# Fitting a nanobody to the helices and loops of a DNA repair protein

A surface that mixes aromatic rings, charged side chains and exposed backbone asks several things of a binder at once. Nonpolar patches need close cover, while polar groups that lose their water need new partners. The site studied here, on a bacterial methylated-DNA--[protein]-cysteine S-methyltransferase, posed this problem across a set of helices and their adjoining loops. Nothing was tested in an assay: all structures and effects on binding were predicted by a model.

Target sequence: MTDFSEEVYATVQRIPRGRIINYGGVAALVGNPRAARGVGYALSHLPSGTDVPWWRVVNRRGGISTSRFTGTAQTQRAILESEGVEFDDLGHASFERFGWDPYAA

Starting nanobody sequence: QVQLVESGGGLVQAGGSLRLSCAASGYTFNLIFIGWYRQAPGKERELVAGILTARGETYYADSVKGRFTISRDNAKNTVYLQMNSLKPEDTAVYYCAAIVTEGGLRLYWGQGTQVTVSS

Folding the sequences together gives this model.
Amino acid sequence: MTDFSEEVYATVQRIPRGRIINYGGVAALVGNPRAARGVGYALSHLPSGTDVPWWRVVNRRGGISTSRFTGTAQTQRAILESEGVEFDDLGHASFERFGWDPYAA
Amino acid sequence: QVQLVESGGGLVQAGGSLRLSCAASGYTFNLIFIGWYRQAPGKERELVAGILTARGETYYADSVKGRFTISRDNAKNTVYLQMNSLKPEDTAVYYCAAIVTEGGLRLYWGQGTQVTVSS
Repeated sequence: MTDFSEEVYATVQRIPRGRIINYGGVAALVGNPRAARGVGYALSHLPSGTDVPWWRVVNRRGGISTSRFTGTAQTQRAILESEGVEFDDLGHASFERFGWDPYAA
Repeated sequence: QVQLVESGGGLVQAGGSLRLSCAASGYTFNLIFIGWYRQAPGKERELVAGILTARGETYYADSVKGRFTISRDNAKNTVYLQMNSLKPEDTAVYYCAAIVTEGGLRLYWGQGTQVTVSS
């Protein structure tokens, strides 16, 4: 758990302002593509003083989950909108427009 | 565990200024976000301004940008919202809110302080 969480935090820290990735994408980048729920757990248990941009990780539709994070959903969306991310009428942001490509130069 | 106490609300004429304060106490070692929301009658709660605590990065709603300034006094564990050039549309209950990581993400609210801007 601790080693996996640290890899998640390091990966998420690379996401630029105004860019998004889904939980499965983070799981794949840390070498465990089936661990999307573990990514969610790690991001809800951030260490004190963290600068990990947890709000830049969204579900696979580009939406904000209402499950474990319902108390923080409005905050996450507001921060993303202030970074320039746009959401459609269904509450989904476009990965084509706002997706993070970790391999782009 | 986290307690948020707001102060500084009141009645003010349009064009005036107010400064809201939020004193945070309790366990704050997992505090990752602190900010101000507001809710006008009949409207949804909206984020007004916030600080990501680790790097001090700030966020503002478009409707208050350039008029409101959020700041944090690290020594006093206090967050301020300086509200200038107030408009009647700013009338709302203002809530201090904090996000902590403590066995999961937790959102804590203060009790709210009324801001009324008369024309």

Residues are numbered sequentially along each chain, without an antibody numbering scheme. A script chose the replacements, all in the nanobody, and each trial was built on and compared with the best design so far, called the baseline.

## CDR1, CDR2 and the target's tryptophans

Trial 1 changed Ile32 to Thr in CDR1, where the isoleucine rested against the target's Trp54. The predicted verdict was neutral for binding, and the baseline stayed. Threonine formed a hydrogen bond to the same tryptophan, so a polar contact may have compensated for the lost packing.

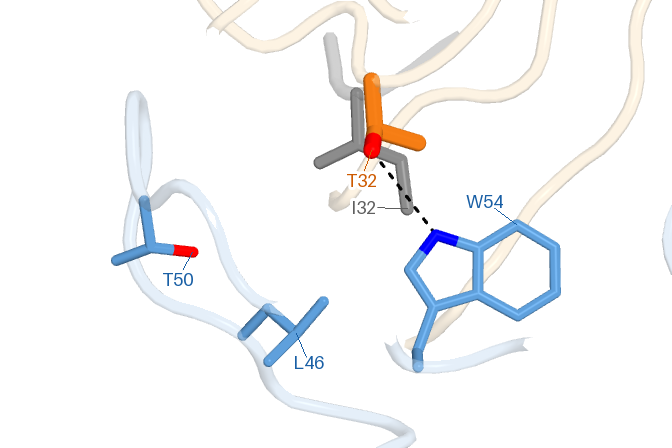
Ile32 to Thr beside the target's Leu46, Thr50 and Trp54, with the old side chain gray, the new one orange and target residues blue. Only one of the repeated predictions is pictured each time, with dashes for its possible hydrogen bonds; the text follows the consensus of the predictions, so the two can differ.

Trial 2 combined Leu52 to Phe in CDR2 with Gly104 to Pro in CDR3. The leucine lay against the target's Trp55, while the glycine grazed its Ser44 and His45. The pair was predicted to preserve affinity and was not adopted. Phenylalanine reached the target's Ile79 as well as Trp55, and proline met its His45. These gains may have been offset by lost packing against the target's Trp54 and Thr50.

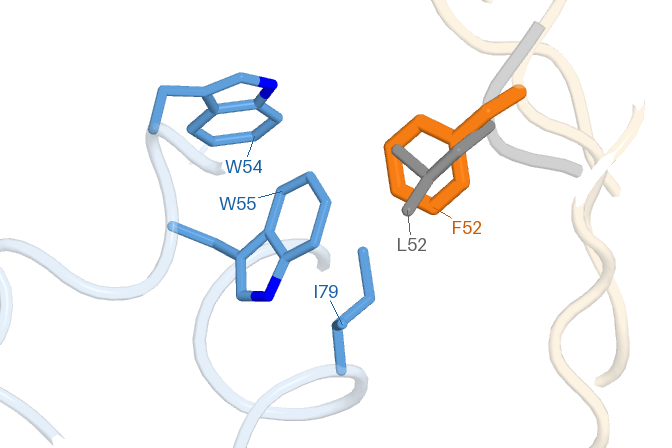
Leu52 to Phe near the target's Trp54, Trp55 and Ile79.

Trial 3 changed Tyr59 to Gln, replacing a CDR2 ring that covered the target's helical Ile79 and Ser82. The computed verdict was a loss. The variant could not be placed reliably on the target, but a flexible amide would plausibly cover that helix less well than a broad ring.

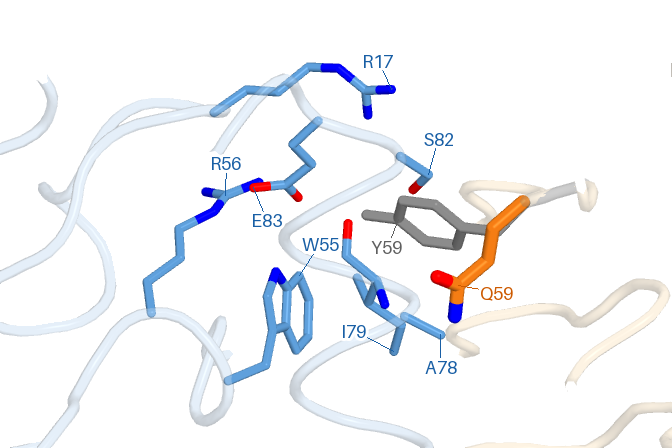
Tyr59 to Gln, laid onto the baseline's pose, near the target's Ala78, Ile79 and Ser82.

Trial 4 changed Asn30 to Thr in CDR1, which had only glancing contact there with the target's Leu46, Pro47 and Ser48. The variant was predicted to bind worse. No dependable pose emerged, and such faint original contacts did not explain the loss.

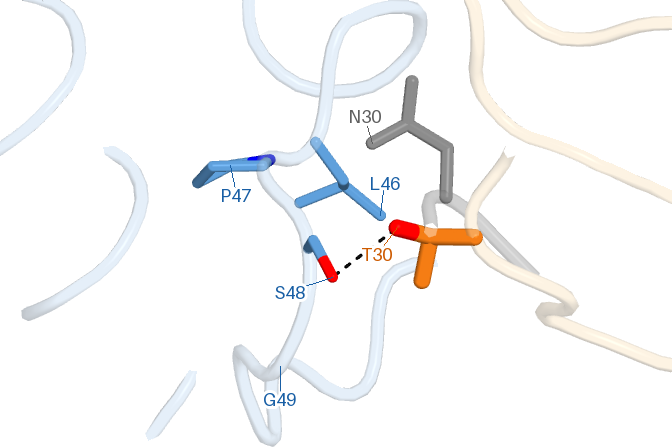
Asn30 to Thr beside the target's loop from Leu46 to Gly49.

## CDR3 and CDR2 along the helices

Trial 5 changed Gly104 to Asp at the fringe of the target's Ser44 and His45. Following this replacement, the nanobody was expected to bind about as tightly as the baseline, which was retained. The aspartate only brushed the target's Ser44, suggesting that its charge could remain in water.

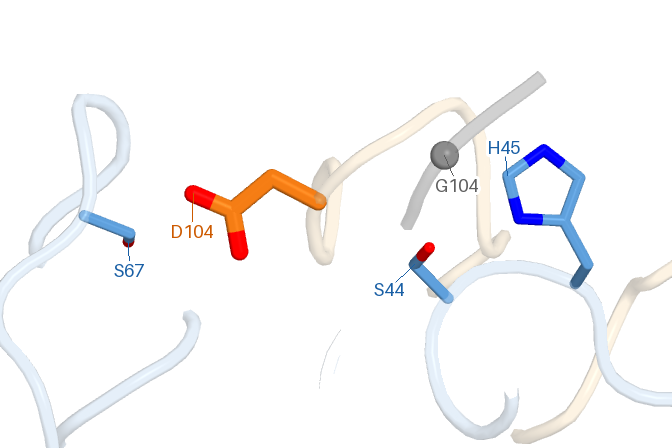
Gly104 to Asp near the target's Ser44, His45 and Ser67.

Trial 6 made the replacement Leu52 to Phe alone, at the contact with the target's Trp55. On the prediction, it was a loser for binding by a wide margin, and its pose was uncertain. The ring may have been hard to accommodate, although the same replacement had been tolerated alongside Gly104 to Pro. Its cost therefore seemed to depend on the rest of the binder.

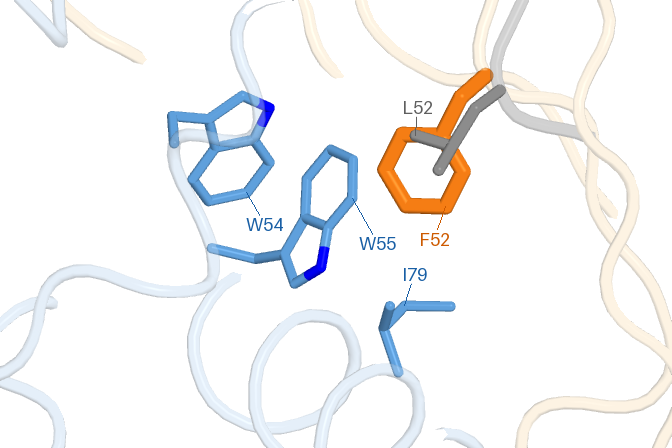
Leu52 to Phe with the target's Trp54, Trp55 and Ile79.

Trial 7 paired Leu52 to Lys with Gly104 to Ala, altering the packing on the target's Trp55 and the light contact with its Ser44 and His45. The predicted verdict was strongly destabilizing for binding. The complex had no trustworthy geometry. Burying a charge at a nonpolar contact was a plausible cause, but neither replacement was tested alone.

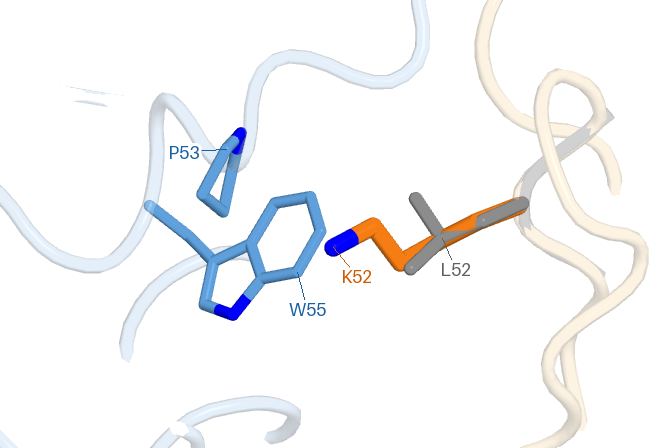
Leu52 to Lys, laid onto the baseline's pose, beside the target's Pro53 and Trp55.

Trial 8 changed Leu105 to Val in CDR3. The leucine sat against the target's Ser44, Phe69 and Thr72, and shared a backbone-to-backbone hydrogen bond with that serine. The replacement was predicted to reduce affinity. Without a reliable pose the cause remained open, though valine branches next to the backbone and might have disturbed its alignment.

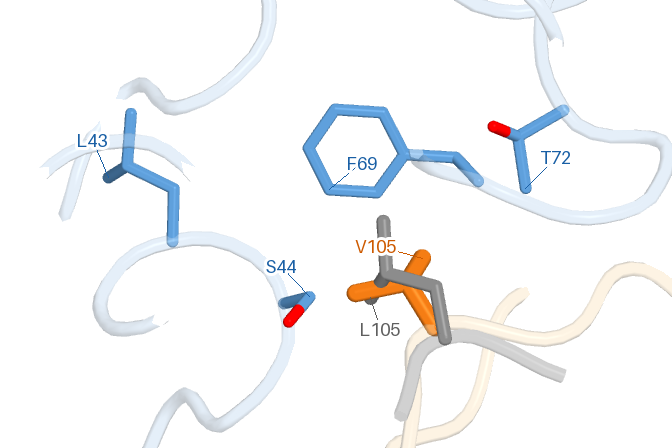
Leu105 to Val among the target's Leu43, Ser44, Phe69 and Thr72.

Trial 9 combined Leu105 to Glu with Leu107 to Arg. The first leucine touched the target's Ser44, Phe69 and Thr72, and the second its Gly71. The computed verdict was a large loss, with no well-defined placement on the target. Stripping water from two new charges may have been costly, but their separate effects were unknown.

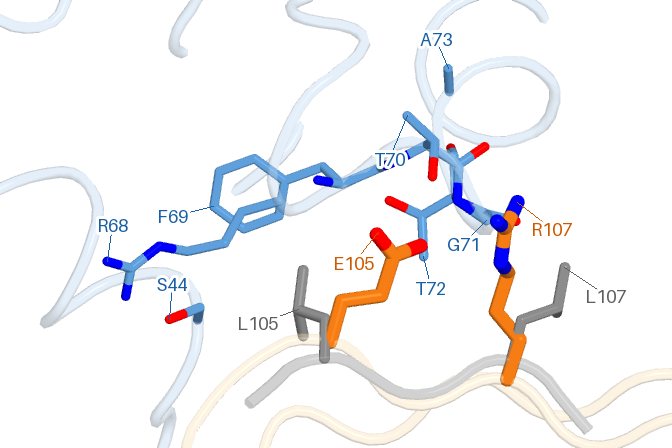
Leu105 to Glu and Leu107 to Arg, laid onto the baseline's pose, near the target's Ser44 and Arg68 through Ala73.

## The CDR1 side chains and the charged edge of CDR2

Trial 10 changed Phe29 to Ser, at a position whose backbone formed a hydrogen bond to the target's Ser48. The variant was predicted to bind about as well and was not carried forward. The bond survived, which probably explained why the ring was dispensable.

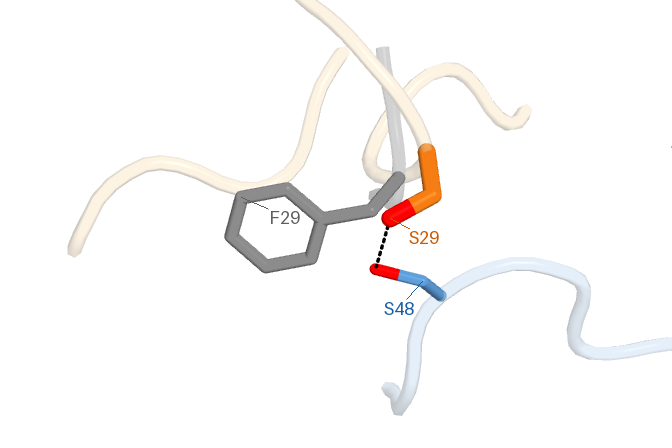
Phe29 to Ser beside the target's Ser48.

Trial 11 changed Phe33 to Tyr, adding a hydroxyl to the ring that lay on the target's Thr75 and Ile79. Following this replacement, the nanobody was expected to bind less tightly. Its contacts could not be established, but the hydroxyl may have lacked room or a partner on this largely nonpolar patch.

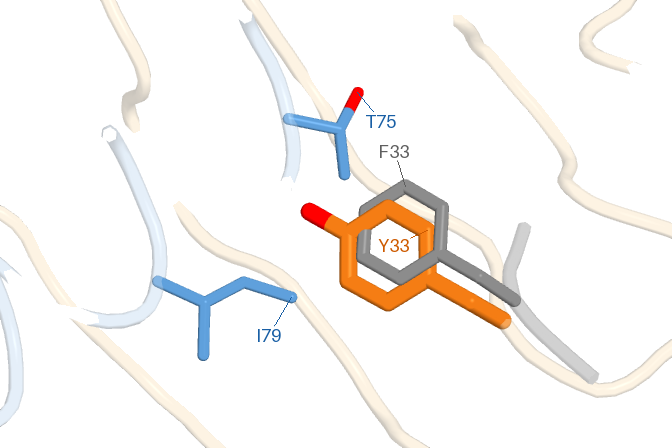
Phe33 to Tyr near the target's Thr75 and Ile79.

Trial 12 changed Glu57 to Asn in CDR2. The glutamate formed a salt bridge with the target's Arg17 but also sat near its negatively charged Glu83. The prediction made this a draw for binding, leaving the starting design as the baseline. Asparagine held no lasting contact, and the binder's Tyr59 lost its packing on the target's Ile79. Removing an attraction and a repulsion together may have roughly balanced out.

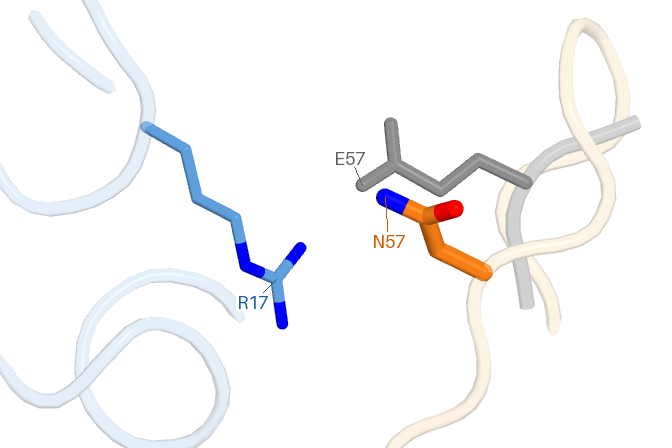
Glu57 to Asn beside the target's Arg17.

Trial 13 changed Leu31 to Phe, at a CDR1 position with no persistent target contact. The predicted verdict was stabilizing for binding, and the variant became the baseline. The ring itself only skimmed the target's Gly49. Nearby, however, the binder's Ile32 gained packing on the target's Leu46, and the binder's Thr53 on the target's Asp51 and Trp55, while the binder's Ala54 lost packing on the target's Thr50 and Asp51. The benefit was probably indirect, arising from how CDR1 and CDR2 settled.

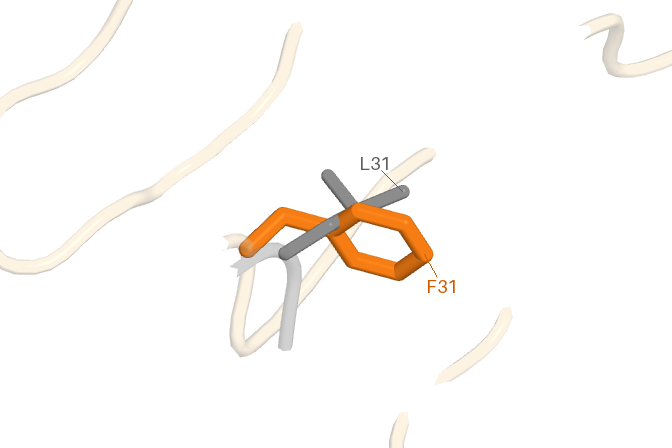
Leu31 to Phe, with no target residue close enough to be drawn.

## The target's loops around Thr70 and Asp51

Trial 14 changed Leu107 to Gln in CDR3, where the leucine leaned on the target's Gly71. Compared with the baseline, this was predicted to enhance affinity greatly, and it was carried forward alongside Phe31. Glutamine packed against the target's Gly71 and Thr72, formed a hydrogen bond to its Thr75, and paired backbone to backbone with its Thr70. The binder's Leu105 and framework Tyr37 also gained hydrogen bonds to the backbone of the target's Arg68 and Thr75, respectively. Glutamine probably suited this threonine-rich stretch because its stem could still pack while its amide supplied a polar partner, helping the two backbones align.

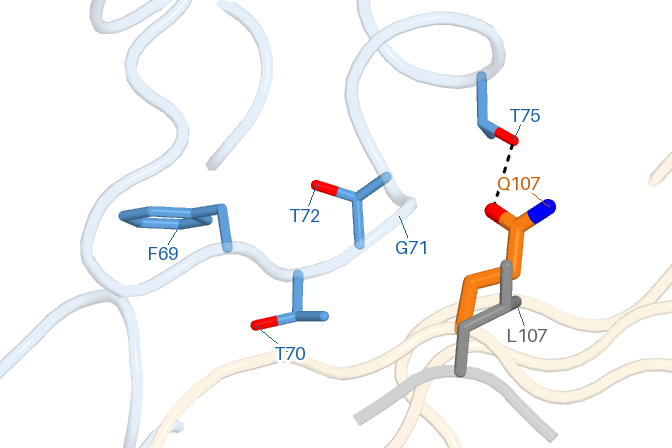
Leu107 to Gln near the target's Phe69, Thr70, Gly71, Thr72 and Thr75.

Trial 15 changed Arg55 to Gly in CDR2. In the current baseline, the arginine held the target's Asp51 through packing, a salt bridge and a hydrogen bond from its own backbone. The computed verdict was a heavy loss. Glycine scarcely reached the aspartate, and the binder's Leu105 exchanged its backbone bonds with the target's Arg68 and Thr70 for one with Ser44. Removing the side chain and loosening the loop may have unsettled the wider interface.

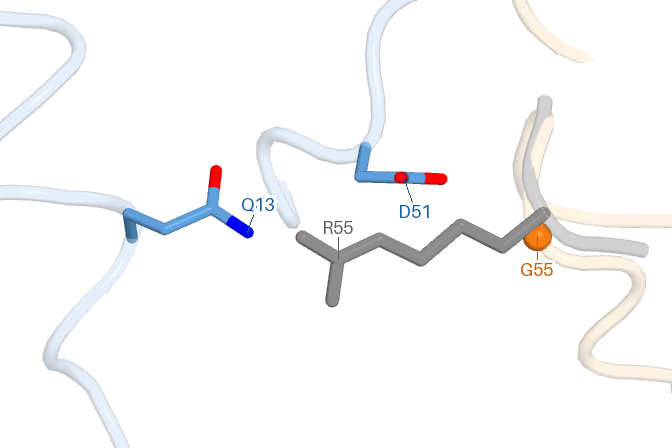
Arg55 to Gly near the target's Gln13 and Asp51.

## The nonpolar patch and its flanking loops

Trial 16 applied Leu52 to Phe to this baseline, in which the leucine touched both Trp55 and Ile79 of the target. The variant was predicted to bind far worse. Phenylalanine kept only the tryptophan contact, and although some contacts formed elsewhere, packing was lost at the binder's Asn30, Ile32 and Thr53. The larger, flatter side chain appeared to shift the surrounding loops.

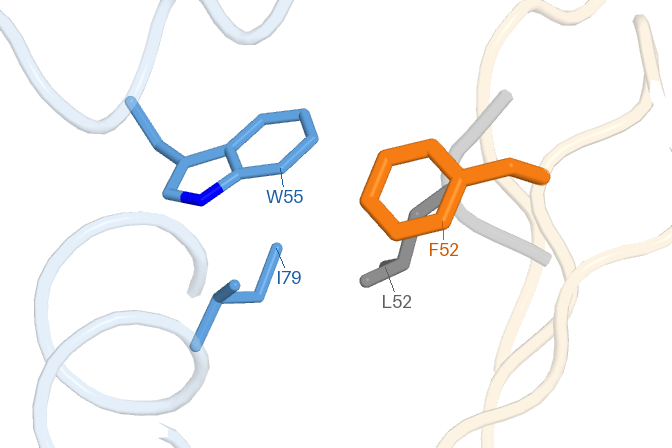
Leu52 to Phe beside the target's Trp55 and Ile79.

Trial 17 combined Phe33 to Leu with Gly103 to Pro. The ring rested on the target's Thr75, and the CDR3 glycine just reached its His45. Following these replacements, the nanobody was expected to bind much less tightly. Leucine still met the threonine, while proline had no regular contact, so the contacts explained little. Either a smaller packing surface or a stiffened CDR3 could have been responsible.

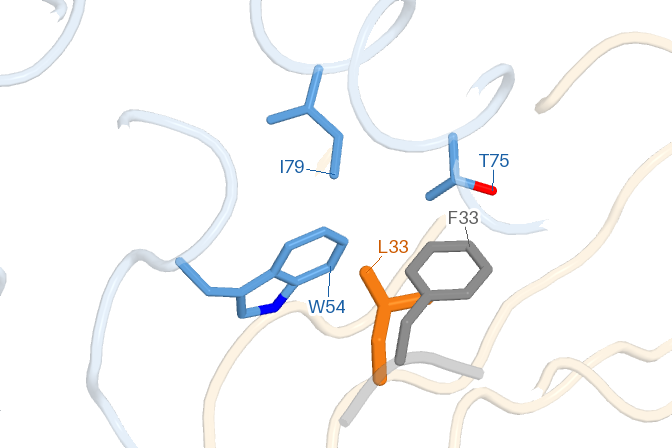
Phe33 to Leu near the target's Trp54, Thr75 and Ile79.

Trial 18 paired Leu52 to Phe with Arg55 to Lys, changing the residues that covered the target's Trp55 and Ile79 and engaged its Asp51. The pair was a decided loser for predicted binding. Phenylalanine kept both contacts, and lysine kept the packing and salt bridge but not the backbone hydrogen bond. Several shifts elsewhere echoed trial 16, in which Leu52 to Phe alone had sufficed for a large loss on the same baseline.

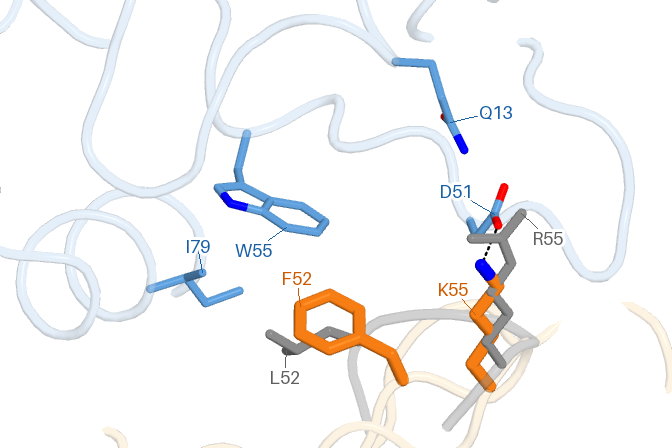
Leu52 to Phe and Arg55 to Lys with the target's Gln13, Asp51, Trp55 and Ile79.

Trial 19 paired Arg55 to Lys with Leu105 to Ala. The arginine engaged the target's Asp51, while the leucine lay against the target's Ser44, Trp54 and Phe69 and paired with the backbone of its Arg68 and Thr70. The predicted verdict was stabilizing for binding, and both replacements entered the baseline.

Lysine retained the packing and backbone hydrogen bond to the aspartate, without the salt bridge. Alanine gave up the tryptophan but preserved the leucine's other contacts. The backbones of the binder's Ile32 and Gly104 gained hydrogen bonds to the target's Trp54 and His45, respectively. A small, unbranched residue may have let CDR3 settle in a way that valine had not, although valine was tried on an earlier baseline and neither replacement here could be credited alone.

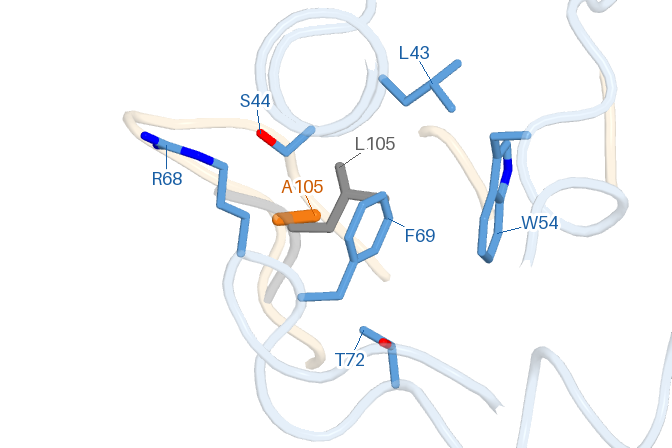
Leu105 to Ala near the target's Ser44, Trp54, Arg68 and Phe69.

## The interface as a whole

The best design came from trial 19 and carried Leu31 to Phe, Arg55 to Lys, Leu105 to Ala and Leu107 to Gln. It was predicted to bind far better than the starting nanobody, and its interface was modelled with confidence.

Final nanobody sequence: QVQLVESGGGLVQAGGSLRLSCAASGYTFNFIFIGWYRQAPGKERELVAGILTAKGETYYADSVKGRFTISRDNAKNTVYLQMNSLKPEDTAVYYCAAIVTEGGARQYWGQGTQVTVSS

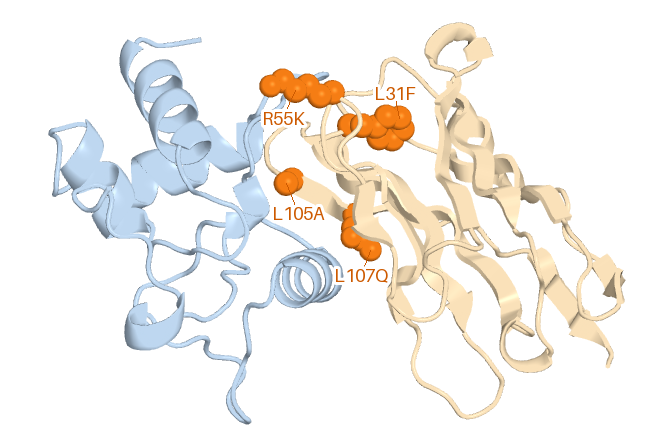
The whole final complex, with the target pale blue, the binder pale orange and the side chains that differ from the start as orange spheres.

The predictions favored a closely fitted nonpolar center, with the binder's Phe33, Leu52 and Tyr59 covering the target's Trp55 and its helix from Thr75 to Ser82. Around that center they favored hydrogen bonds, many involving backbone. The clearest gain came from glutamine at binder position 107, facing the target's Thr70 to Thr75. Position 55 was best served by a long, basic side chain at the target's Asp51, and position 105 could be as small as alanine, at least alongside Lys55 and with its backbone pairing intact. Phenylalanine at position 31 helped despite hardly meeting the target.

Binder positions 29, 32, 57 and 104 each tolerated a polar replacement without gain. The predictions argued against glycine at 55, glutamine at 59, tyrosine at 33, threonine at 30 and valine at 105, and against phenylalanine at 52 in every setting but one. They also disfavored leucine at 33 together with proline at 103, and the combinations that put charges at 52 or at 105 and 107. Overall, they favored keeping the shapes of the central packing residues while giving the target's flanking loops partners for hydrogen bonding.